The target was a DUF6877 domain-containing protein from Carnobacteriaceae, possibly a single domain of it.

Target sequence: MSYEKEIVKALENVPNDIALPVLMDINMRITGWIAGGGNPNDDYIKQQVRYAKNIGQKYGQQKKPLTAGKQSQ

Starting antibody Fv, numbered sequentially along each chain: VH: EVQLQESGPSLVKPSQTLSLTCSVTGDSITSGFWNWIRKFPGNKLEYMGYIVYKGRTYYNPSLESRISITRDTSKNQYYLQLNSVTTEDTATYFCARISLASELAYWGQGTTLTVSS VL: QAVVTQESALTTSPGETVTLTCRSSTGAVASGYSANWVQEKPDHLFTGLIGGTSNRFPGVPARFSGSLIGDKAALTITGAQTEDEAIYFCALINATGAVFGGGTKLTVL

Predicted structure:
């Protein structure tokens, strides 16, 4: 499974108000890495996959929904 | 391999809403950024907007009051609606896939839409 | 918002090396963007060539390469062929969308 599909799958059950900023941040990191001559197979790209999975574990919808996001910053 | 195909009317009257469909094969639209781009007469390309996984959208500010991008994941399709069209909306419309690495590899074949009375 | 500028037209011959350039009004093209190159052939046939400045997409012939020349992105065709006659667009892409150049018409005589 490609790193793109792993990231999207890791975040698929995360509420949009969390998932979209995370996707934008990951996009900027990956875009900058590759534009700077980095390789898609580099450990830096694997770190983005792990980051997405950690967010999925913390905020995934198997857990209690994050309705507090509507009340906070 | 990812393939995108536009469909919809070729002619729309001023003040009406244009509606286009992009049918995607070879990948699920739940991954990546799914885009609409148009080309005006005279080689001017304009980025219109995208829809990304759970349905969040981004729109070009110049179109924000008139544009809507939606999807149906069960059909693997996404859609463009543009309200209150004028003759200045006459263009060839493309769906396109942009990767999470901002790589614009896959384009539809385009569909020409004319706005005329 | 950035203005992306390309040569309006270039002429080359079969077997020659030609380089197209892409610059941004806001500075270095790679800063905050993925530089992409797209080929348009008749009839509205758009094909992605390169993204991430130098990453050639699958199926794109090896004669196409991308690079940076100072603050500009460059598309080099090494050993141009008659079928390379097309319009080439530069696109600067990030999570807020894409900004396109005006396109370079390449003629191969």
């Amino acid at each position: 499974m490609s790193y793109e599909k792993e990231i999207v799958k890791a975040l698929e059950n995360v509420p949009n108000d969390i998932a979209l900023p995370v996707l934008m941040d990951i996009n900027m990191r990956i875009t900058g890495w590759i534009a700077g001559g980095g390789n898609p197979n580099d450990d830096y790209i694997k770190q983005q996959v792990r980051y997405a999975k950690n967010i999925g574990q913390k905020y995934g919808q198997q857990k209690k929904p994050l309705t507090a996001g509507k009340q906070s910053q | 391999e990812v393939q995108l195909q536009e469909s919809g009317p070729s002619l729309v009257k001023p003040s009406q809403t244009l509606s286009l469909t992009c049918s995607v094969t070879g990948d699920s639209i739940t991954s990546g950024f799914w885009n609409w781009i148009r080309k005006f007469p005279g080689n001017k390309l304009e980025y219109m907007g995208y829809i990304v996984y759970k349905g969040r959208t981004y729109y070009n500010p110049s179109l924000e009051s008139r544009i809507s991008i939606t999807r149906d994941t069960s059909k693997n399709q996404y859609y463009l609606q543009l309200n209150s069209v004028t003759t200045e909306d006459t263009a060839t419309y493309f769906c396109a896939r942009i990767s999470l690495a901002s790589e614009l590899a896959y384009w539809g074949q385009g569909t020409t839409l004319t706005v005329s009375s | 918002q950035a203005v992306v500028t390309q040569e309006s037209a270039l002429t080359t011959s079969p077997g020659e090396t030609v380089t197209l350039t892409c610059r941004s009004s806001t500075g270095a093209v790679a800063s905050g963007y993925s530089a992409n190159w797209v080929q348009e052939k008749p009839d509205h046939l758009f094909t992605g060539l390169i993204g991430g400045t130098s990453n050639r997409f699958p199926g794109v012939p090896a004669r196409f390469s991308g690079s940076l020349i100072g603050d500009k992105a460059a598309l080099t065709i090494t050993g141009a062929q008659t079928e390379d006659e097309a319009i080439y667009f530069c696109a600067l892409i990030n999570a807020t969308g894409a900004v396109f150049g005006g396109g370079t018409k390449l003629t191969v005589l």

All structures and effects described here were predicted by computation and judged at the binding interface, not measured.

Carrying heavy Leu100 to His, the binder was predicted to be far weaker than the starting design. This CDR-H3 leucine had packed against target Glu4, Ile7, Asn27 and Ile30, while its backbone hydrogen-bonded to Glu4 and Asn27. With histidine, no reliable binding pose emerged. A flat, polar ring was probably a poor substitute in a partly hydrophobic site.

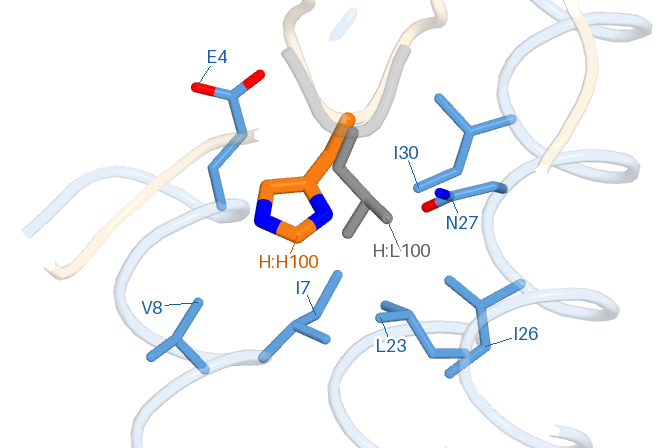
Heavy Leu100 to His, with the old side chain in gray, the new one in orange and target residues, including Glu4, Ile7, Asn27 and Ile30, in blue. Each close-up shows one of several predicted models, with close polar atoms joined by dashes; only those that persist from model to model count as bonds in the text.

All told, the heavy Ser31 to Gly variant was expected to bind about as well as the starting design. The CDR-H1 serine had rested against target Val8, whereas glycine only grazed Lys5. The Val8 contact apparently contributed little, and serine stayed.

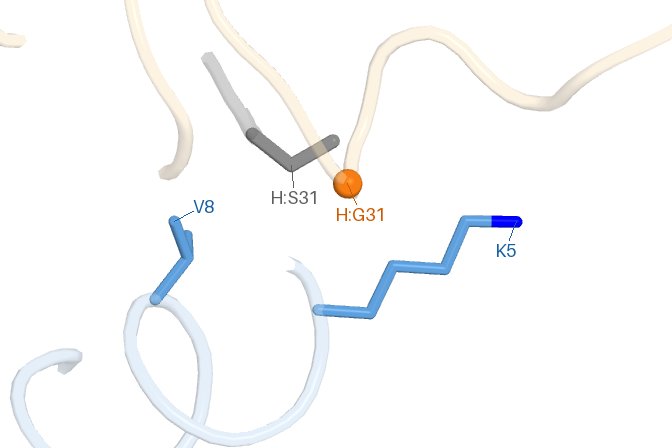
Heavy Ser31 to Gly, beside target Lys5 and Val8.

My read on heavy Ser99 to Asp was a large predicted loss in affinity. This CDR-H3 serine had only brushed target Glu4 and Asn27, yet the variant could not be placed dependably. The position may have had little room for a larger side chain, and a negative charge near Glu4 could have added repulsion.

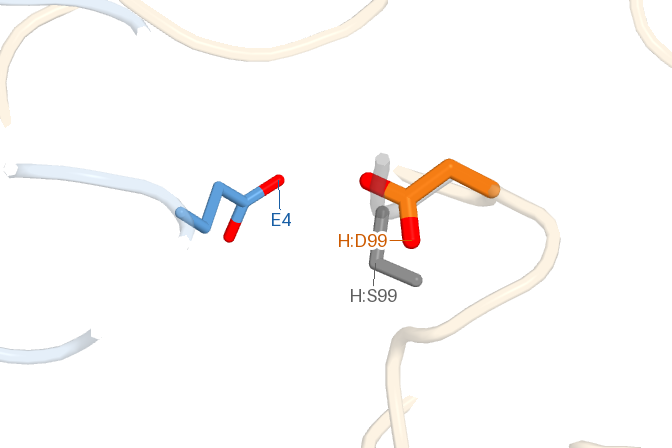
Heavy Ser99 to Asp, overlaid on the earlier design's pose near target Glu4.

With heavy Ser99 to Leu, the binder was probably weaker. Leucine kept the faint contact with target Glu4, lost the one with Asn27 and found no new packing. Since it was uncharged, size or loop shape seemed to matter here too.

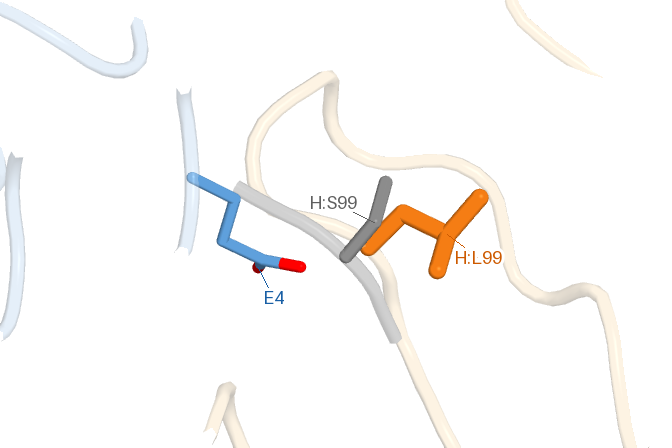
Heavy Ser99 to Leu, near target Glu4.

The heavy Leu100 to Phe variant was modelled to bind more weakly. Both backbone hydrogen bonds survived, as did packing on target Glu4 and Ile7, but the ring lay against Val8 and Leu23 instead of Asn27 and Ile30. Heavy Phe33 picked up packing on Asn27. The site accommodated an aromatic ring but apparently fitted leucine better.

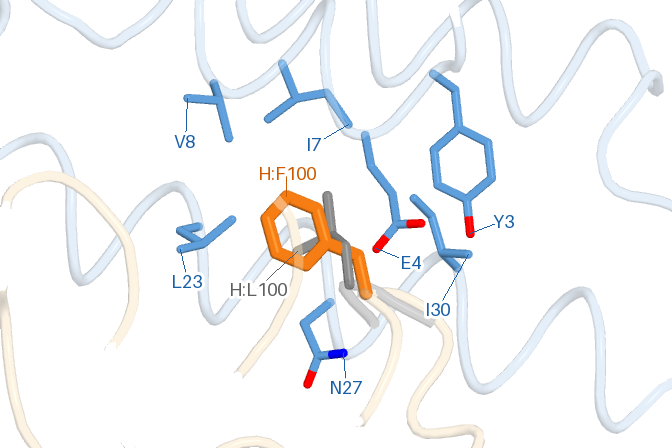
Heavy Leu100 to Phe, among target residues including Ile7, Val8, Leu23, Asn27 and Ile30.

I read heavy Tyr53 to Arg with heavy Ser102 to Thr as a large loss in predicted affinity. Tyr53, in CDR-H2, had packed on target Val8, Glu12 and Leu23, and Ser102, in CDR-H3, had hydrogen-bonded to Asn27 and Thr31. The pair gave no trustworthy pose. Either a charge on the hydrophobic patch or a methyl group crowding those hydrogen bonds could have been responsible.

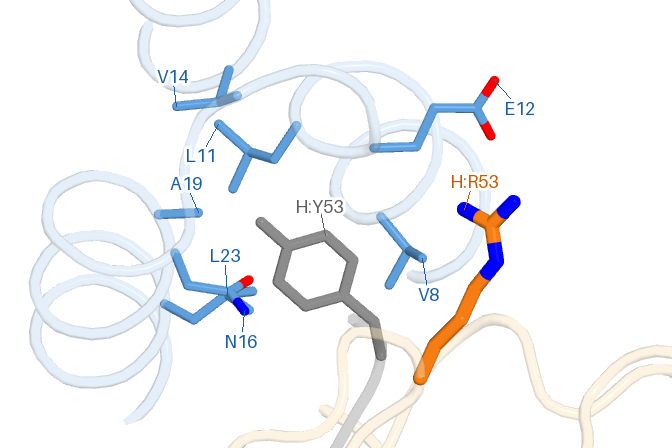
Heavy Tyr53 to Arg, overlaid on the earlier design's pose near target Val8, Leu11, Glu12 and Leu23.

Carrying heavy Ser99 to Met and heavy Ala101 to Glu, the binder was probably much weaker. Ser99 had sat at the edge of the interface, and Ala101 had lightly touched target Tyr3, Asn27, Ile30, Thr31 and Ile34. No convincing complex formed in the prediction. Both mutations added bulk around Leu100, and one put a charge near hydrophobic residues, but their effects could not be separated.

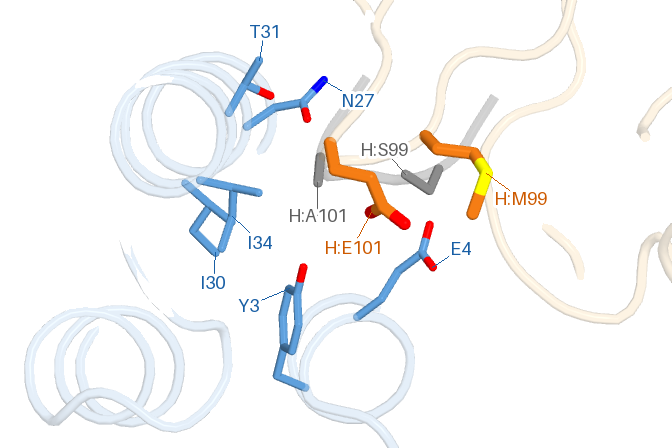
Heavy Ser99 to Met and Ala101 to Glu, with target Tyr3, Glu4, Asn27, Ile30, Thr31 and Ile34.

Overall, the heavy Leu100 to Ile variant was predicted to bind more weakly. Isoleucine retained both backbone hydrogen bonds and the packing on target Glu4, Ile7 and Asn27, and traded Ile30 for Tyr3. So small a shift did not fully explain the loss, though branching closer to the backbone may have worsened the fit.

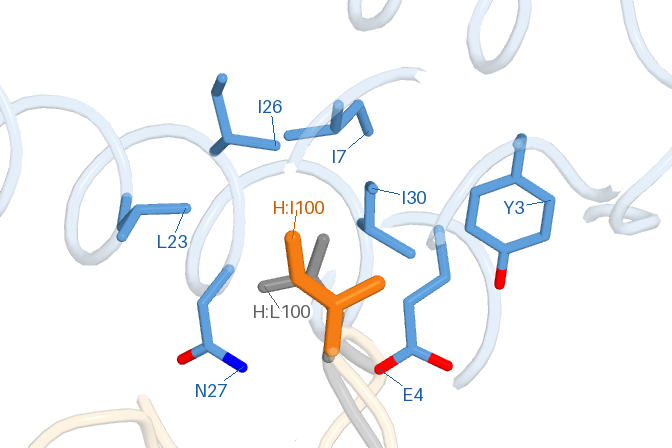
Heavy Leu100 to Ile, among target residues including Tyr3, Glu4, Ile7, Asn27 and Ile30.

My read on heavy Arg97 to Tyr with heavy Ala101 to His was a probable loss in affinity. Histidine went well beyond alanine's light contacts: it packed on target Tyr3, Ile30 and Ile34 and hydrogen-bonded to Tyr3 and, through its backbone, Thr31. Heavy Tyr53 also gained a hydrogen bond to Glu12. At position 97 in CDR-H3, however, the salt bridge to Glu4 became a hydrogen bond. Losing that charge pair may have outweighed the additions, although neither mutation was tested alone.

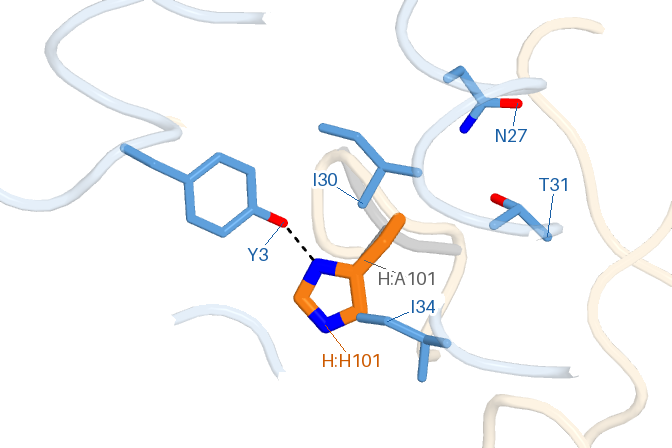
Heavy Ala101 to His, beside target Tyr3, Asn27, Ile30, Thr31 and Ile34.

With heavy Tyr53 to Phe, the binder was probably stronger. Tyrosine had packed on target Val8, Glu12 and Leu23, whereas phenylalanine settled against Leu11 and Leu23, and heavy Leu100 now reached Leu23 as well. Removing the hydroxyl plausibly let the ring sit more comfortably among the leucines. This variant became the working design.

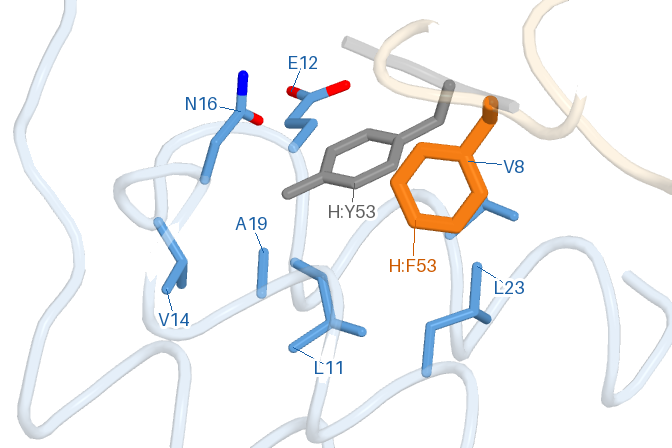
Heavy Tyr53 to Phe, among target residues including Val8, Leu11, Glu12 and Leu23.

All told, the heavy Phe33 to Tyr variant was predicted to bind more strongly than the working design. The CDR-H1 phenylalanine had only skimmed target Asn27, while tyrosine both packed on it and hydrogen-bonded to it. Heavy Lys54 gained a hydrogen bond to Asn16, and heavy Leu100 lost its backbone bond to Asn27. Here a hydroxyl probably helped because it had a polar partner within reach. The mutation was kept.

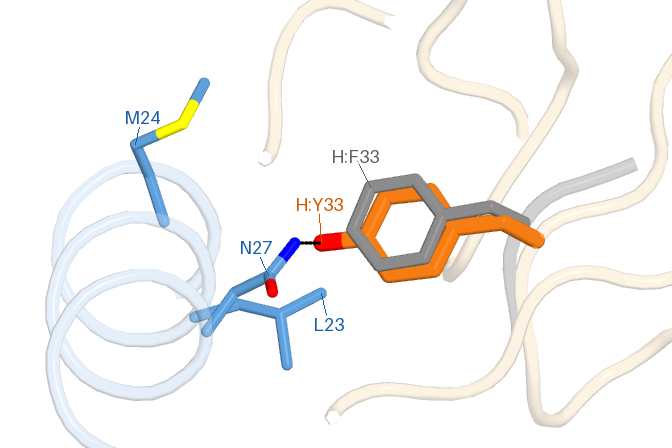
Heavy Phe33 to Tyr, beside target Leu23, Met24 and Asn27.

I read heavy Gly32 to Lys as a large drop in computed affinity. The CDR-H1 glycine had hardly contacted target Glu4, and lysine packed on it and formed a salt bridge. However, heavy Arg97 lost its own bridge to Glu4, and heavy Leu100 stopped packing on Asn27. The added side chain seemed to displace existing contacts.

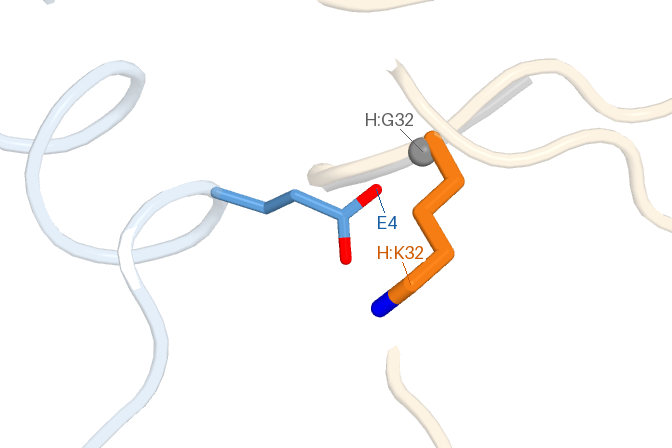
Heavy Gly32 to Lys, beside target Glu4.

Carrying heavy Tyr58 to Gln and heavy Ala101 to Ser, the binder was probably stronger than the working design. Position 58, in CDR-H2, made no lasting target contact with either residue, and serine brushed Tyr3, Ile30, Thr31 and Ile34 just as alanine had. These contacts did not explain the gain or show which mutation caused it. Both were carried forward.

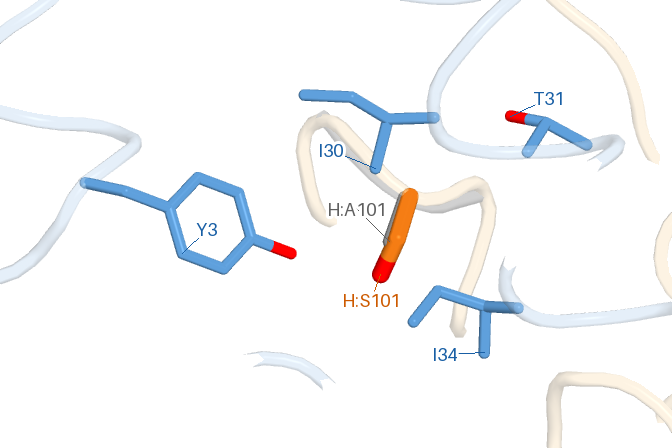
Heavy Ala101 to Ser, beside target Tyr3, Ile30, Thr31 and Ile34.

The variant combining heavy Gly32 to Asn and heavy Ser99 to Asp was expected to bind far more weakly. Both original residues had lain just within reach of target Glu4, and after the change the pose was uncertain. Asp99 alone had done the same in the starting design, so this said little about Asn32.

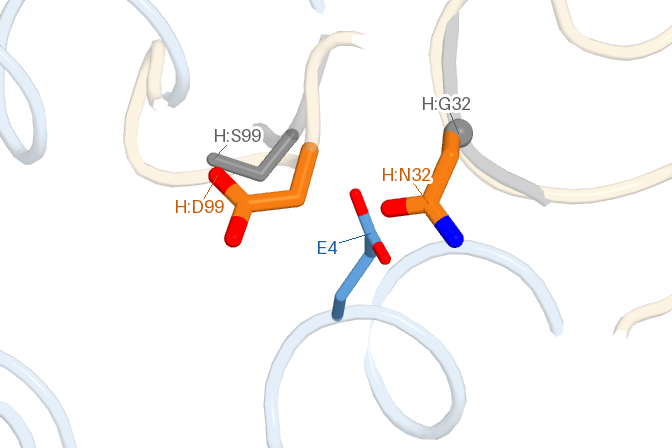
Heavy Gly32 to Asn and Ser99 to Asp, overlaid on the earlier design's pose near target Glu4.

My read on heavy Phe53 to Ile with heavy Ser99 to Ile was a steep fall in predicted affinity. In the working design, Phe53 covered target Val8, Leu11, Glu12, Leu20 and Leu23, while Ser99 grazed Glu4. No dependable pose remained. Isoleucine may have been too small to replace the ring, too bulky at position 99, or both.

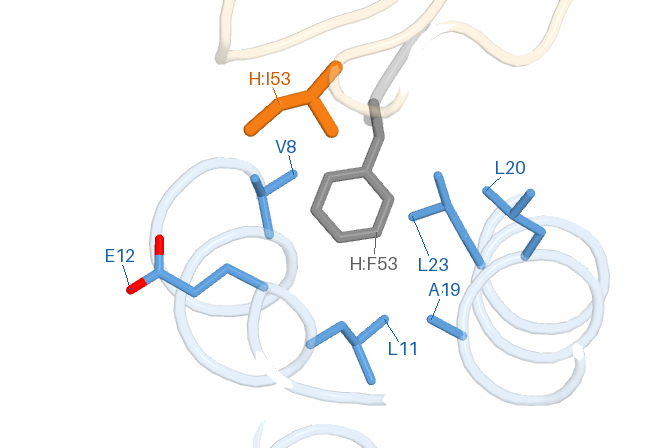
Heavy Phe53 to Ile, overlaid on the earlier design's pose near target Val8, Leu11, Glu12, Leu20 and Leu23.

With heavy Gly32 to Lys and light Thr53 to Leu, the binder was probably weaker than the working design. Lysine again packed on and bridged to target Glu4, while heavy Arg97 lost that bridge, heavy Leu100 left Asn27 and heavy Phe53 left Leu20. In CDR-L2, threonine had hydrogen-bonded to the backbone of Ala35, which leucine, lacking a hydroxyl, only brushed. The loss was milder than with Lys32 alone, but the working design had changed in between, so leucine could not be credited.

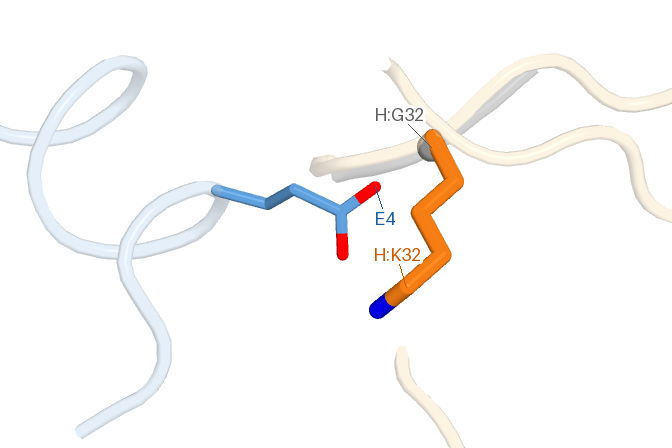
Heavy Gly32 to Lys, next to target Glu4.

The best design carried four heavy-chain mutations: Phe33 to Tyr, Tyr53 to Phe, Tyr58 to Gln and Ala101 to Ser. It was predicted to bind far more strongly than the starting design, with a confidently modelled interface.

Final sequence: VH: EVQLQESGPSLVKPSQTLSLTCSVTGDSITSGYWNWIRKFPGNKLEYMGYIVFKGRTQYNPSLESRISITRDTSKNQYYLQLNSVTTEDTATYFCARISLSSELAYWGQGTTLTVSS VL: QAVVTQESALTTSPGETVTLTCRSSTGAVASGYSANWVQEKPDHLFTGLIGGTSNRFPGVPARFSGSLIGDKAALTITGAQTEDEAIYFCALINATGAVFGGGTKLTVL

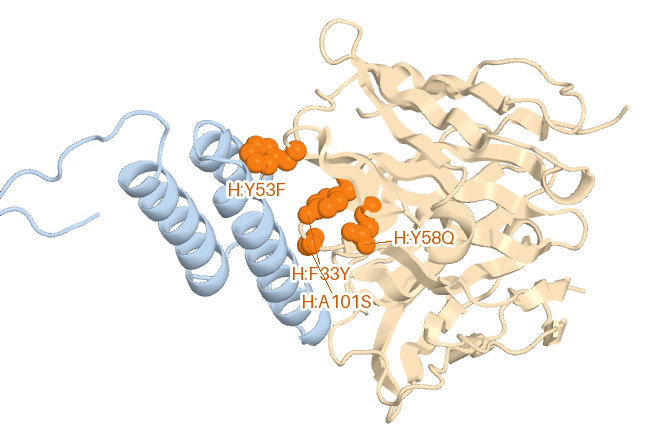
The final complex, with the target in pale blue, the binder in pale orange and the side chains that differ from the start as orange spheres.

Taken together, the predictions favored nonpolar side chains of the right shape against the target's helices. Heavy position 53 did best with phenylalanine, over Val8, Leu11, Leu20 and Leu23. Heavy position 100, against Ile7 and Leu23, preferred leucine to histidine, phenylalanine or isoleucine.

Around that core, they favored well-placed polar partners: heavy Tyr33 for target Asn27, heavy Ser102 for Asn27 and Thr31, and heavy Arg97 for Glu4. The final model also had heavy Asp27 bridging to Lys5, heavy Lys54 bonding to Asn16 and the backbone of Glu12 and Val14, and light Thr53 bonding to the backbone of Ala35. Heavy Arg56 packed on Leu20, and light Ala95 on Met24 and Asn27. Of these, only Tyr33 was supported by a mutation tested alone.

The predictions disfavored enlarging heavy Gly32 or Ser99, putting acid at position 99 and giving up Arg97's bridge to Glu4. Heavy position 101 appeared to do best when small, though it was only changed in pairs, and heavy Ser31 tolerated glycine.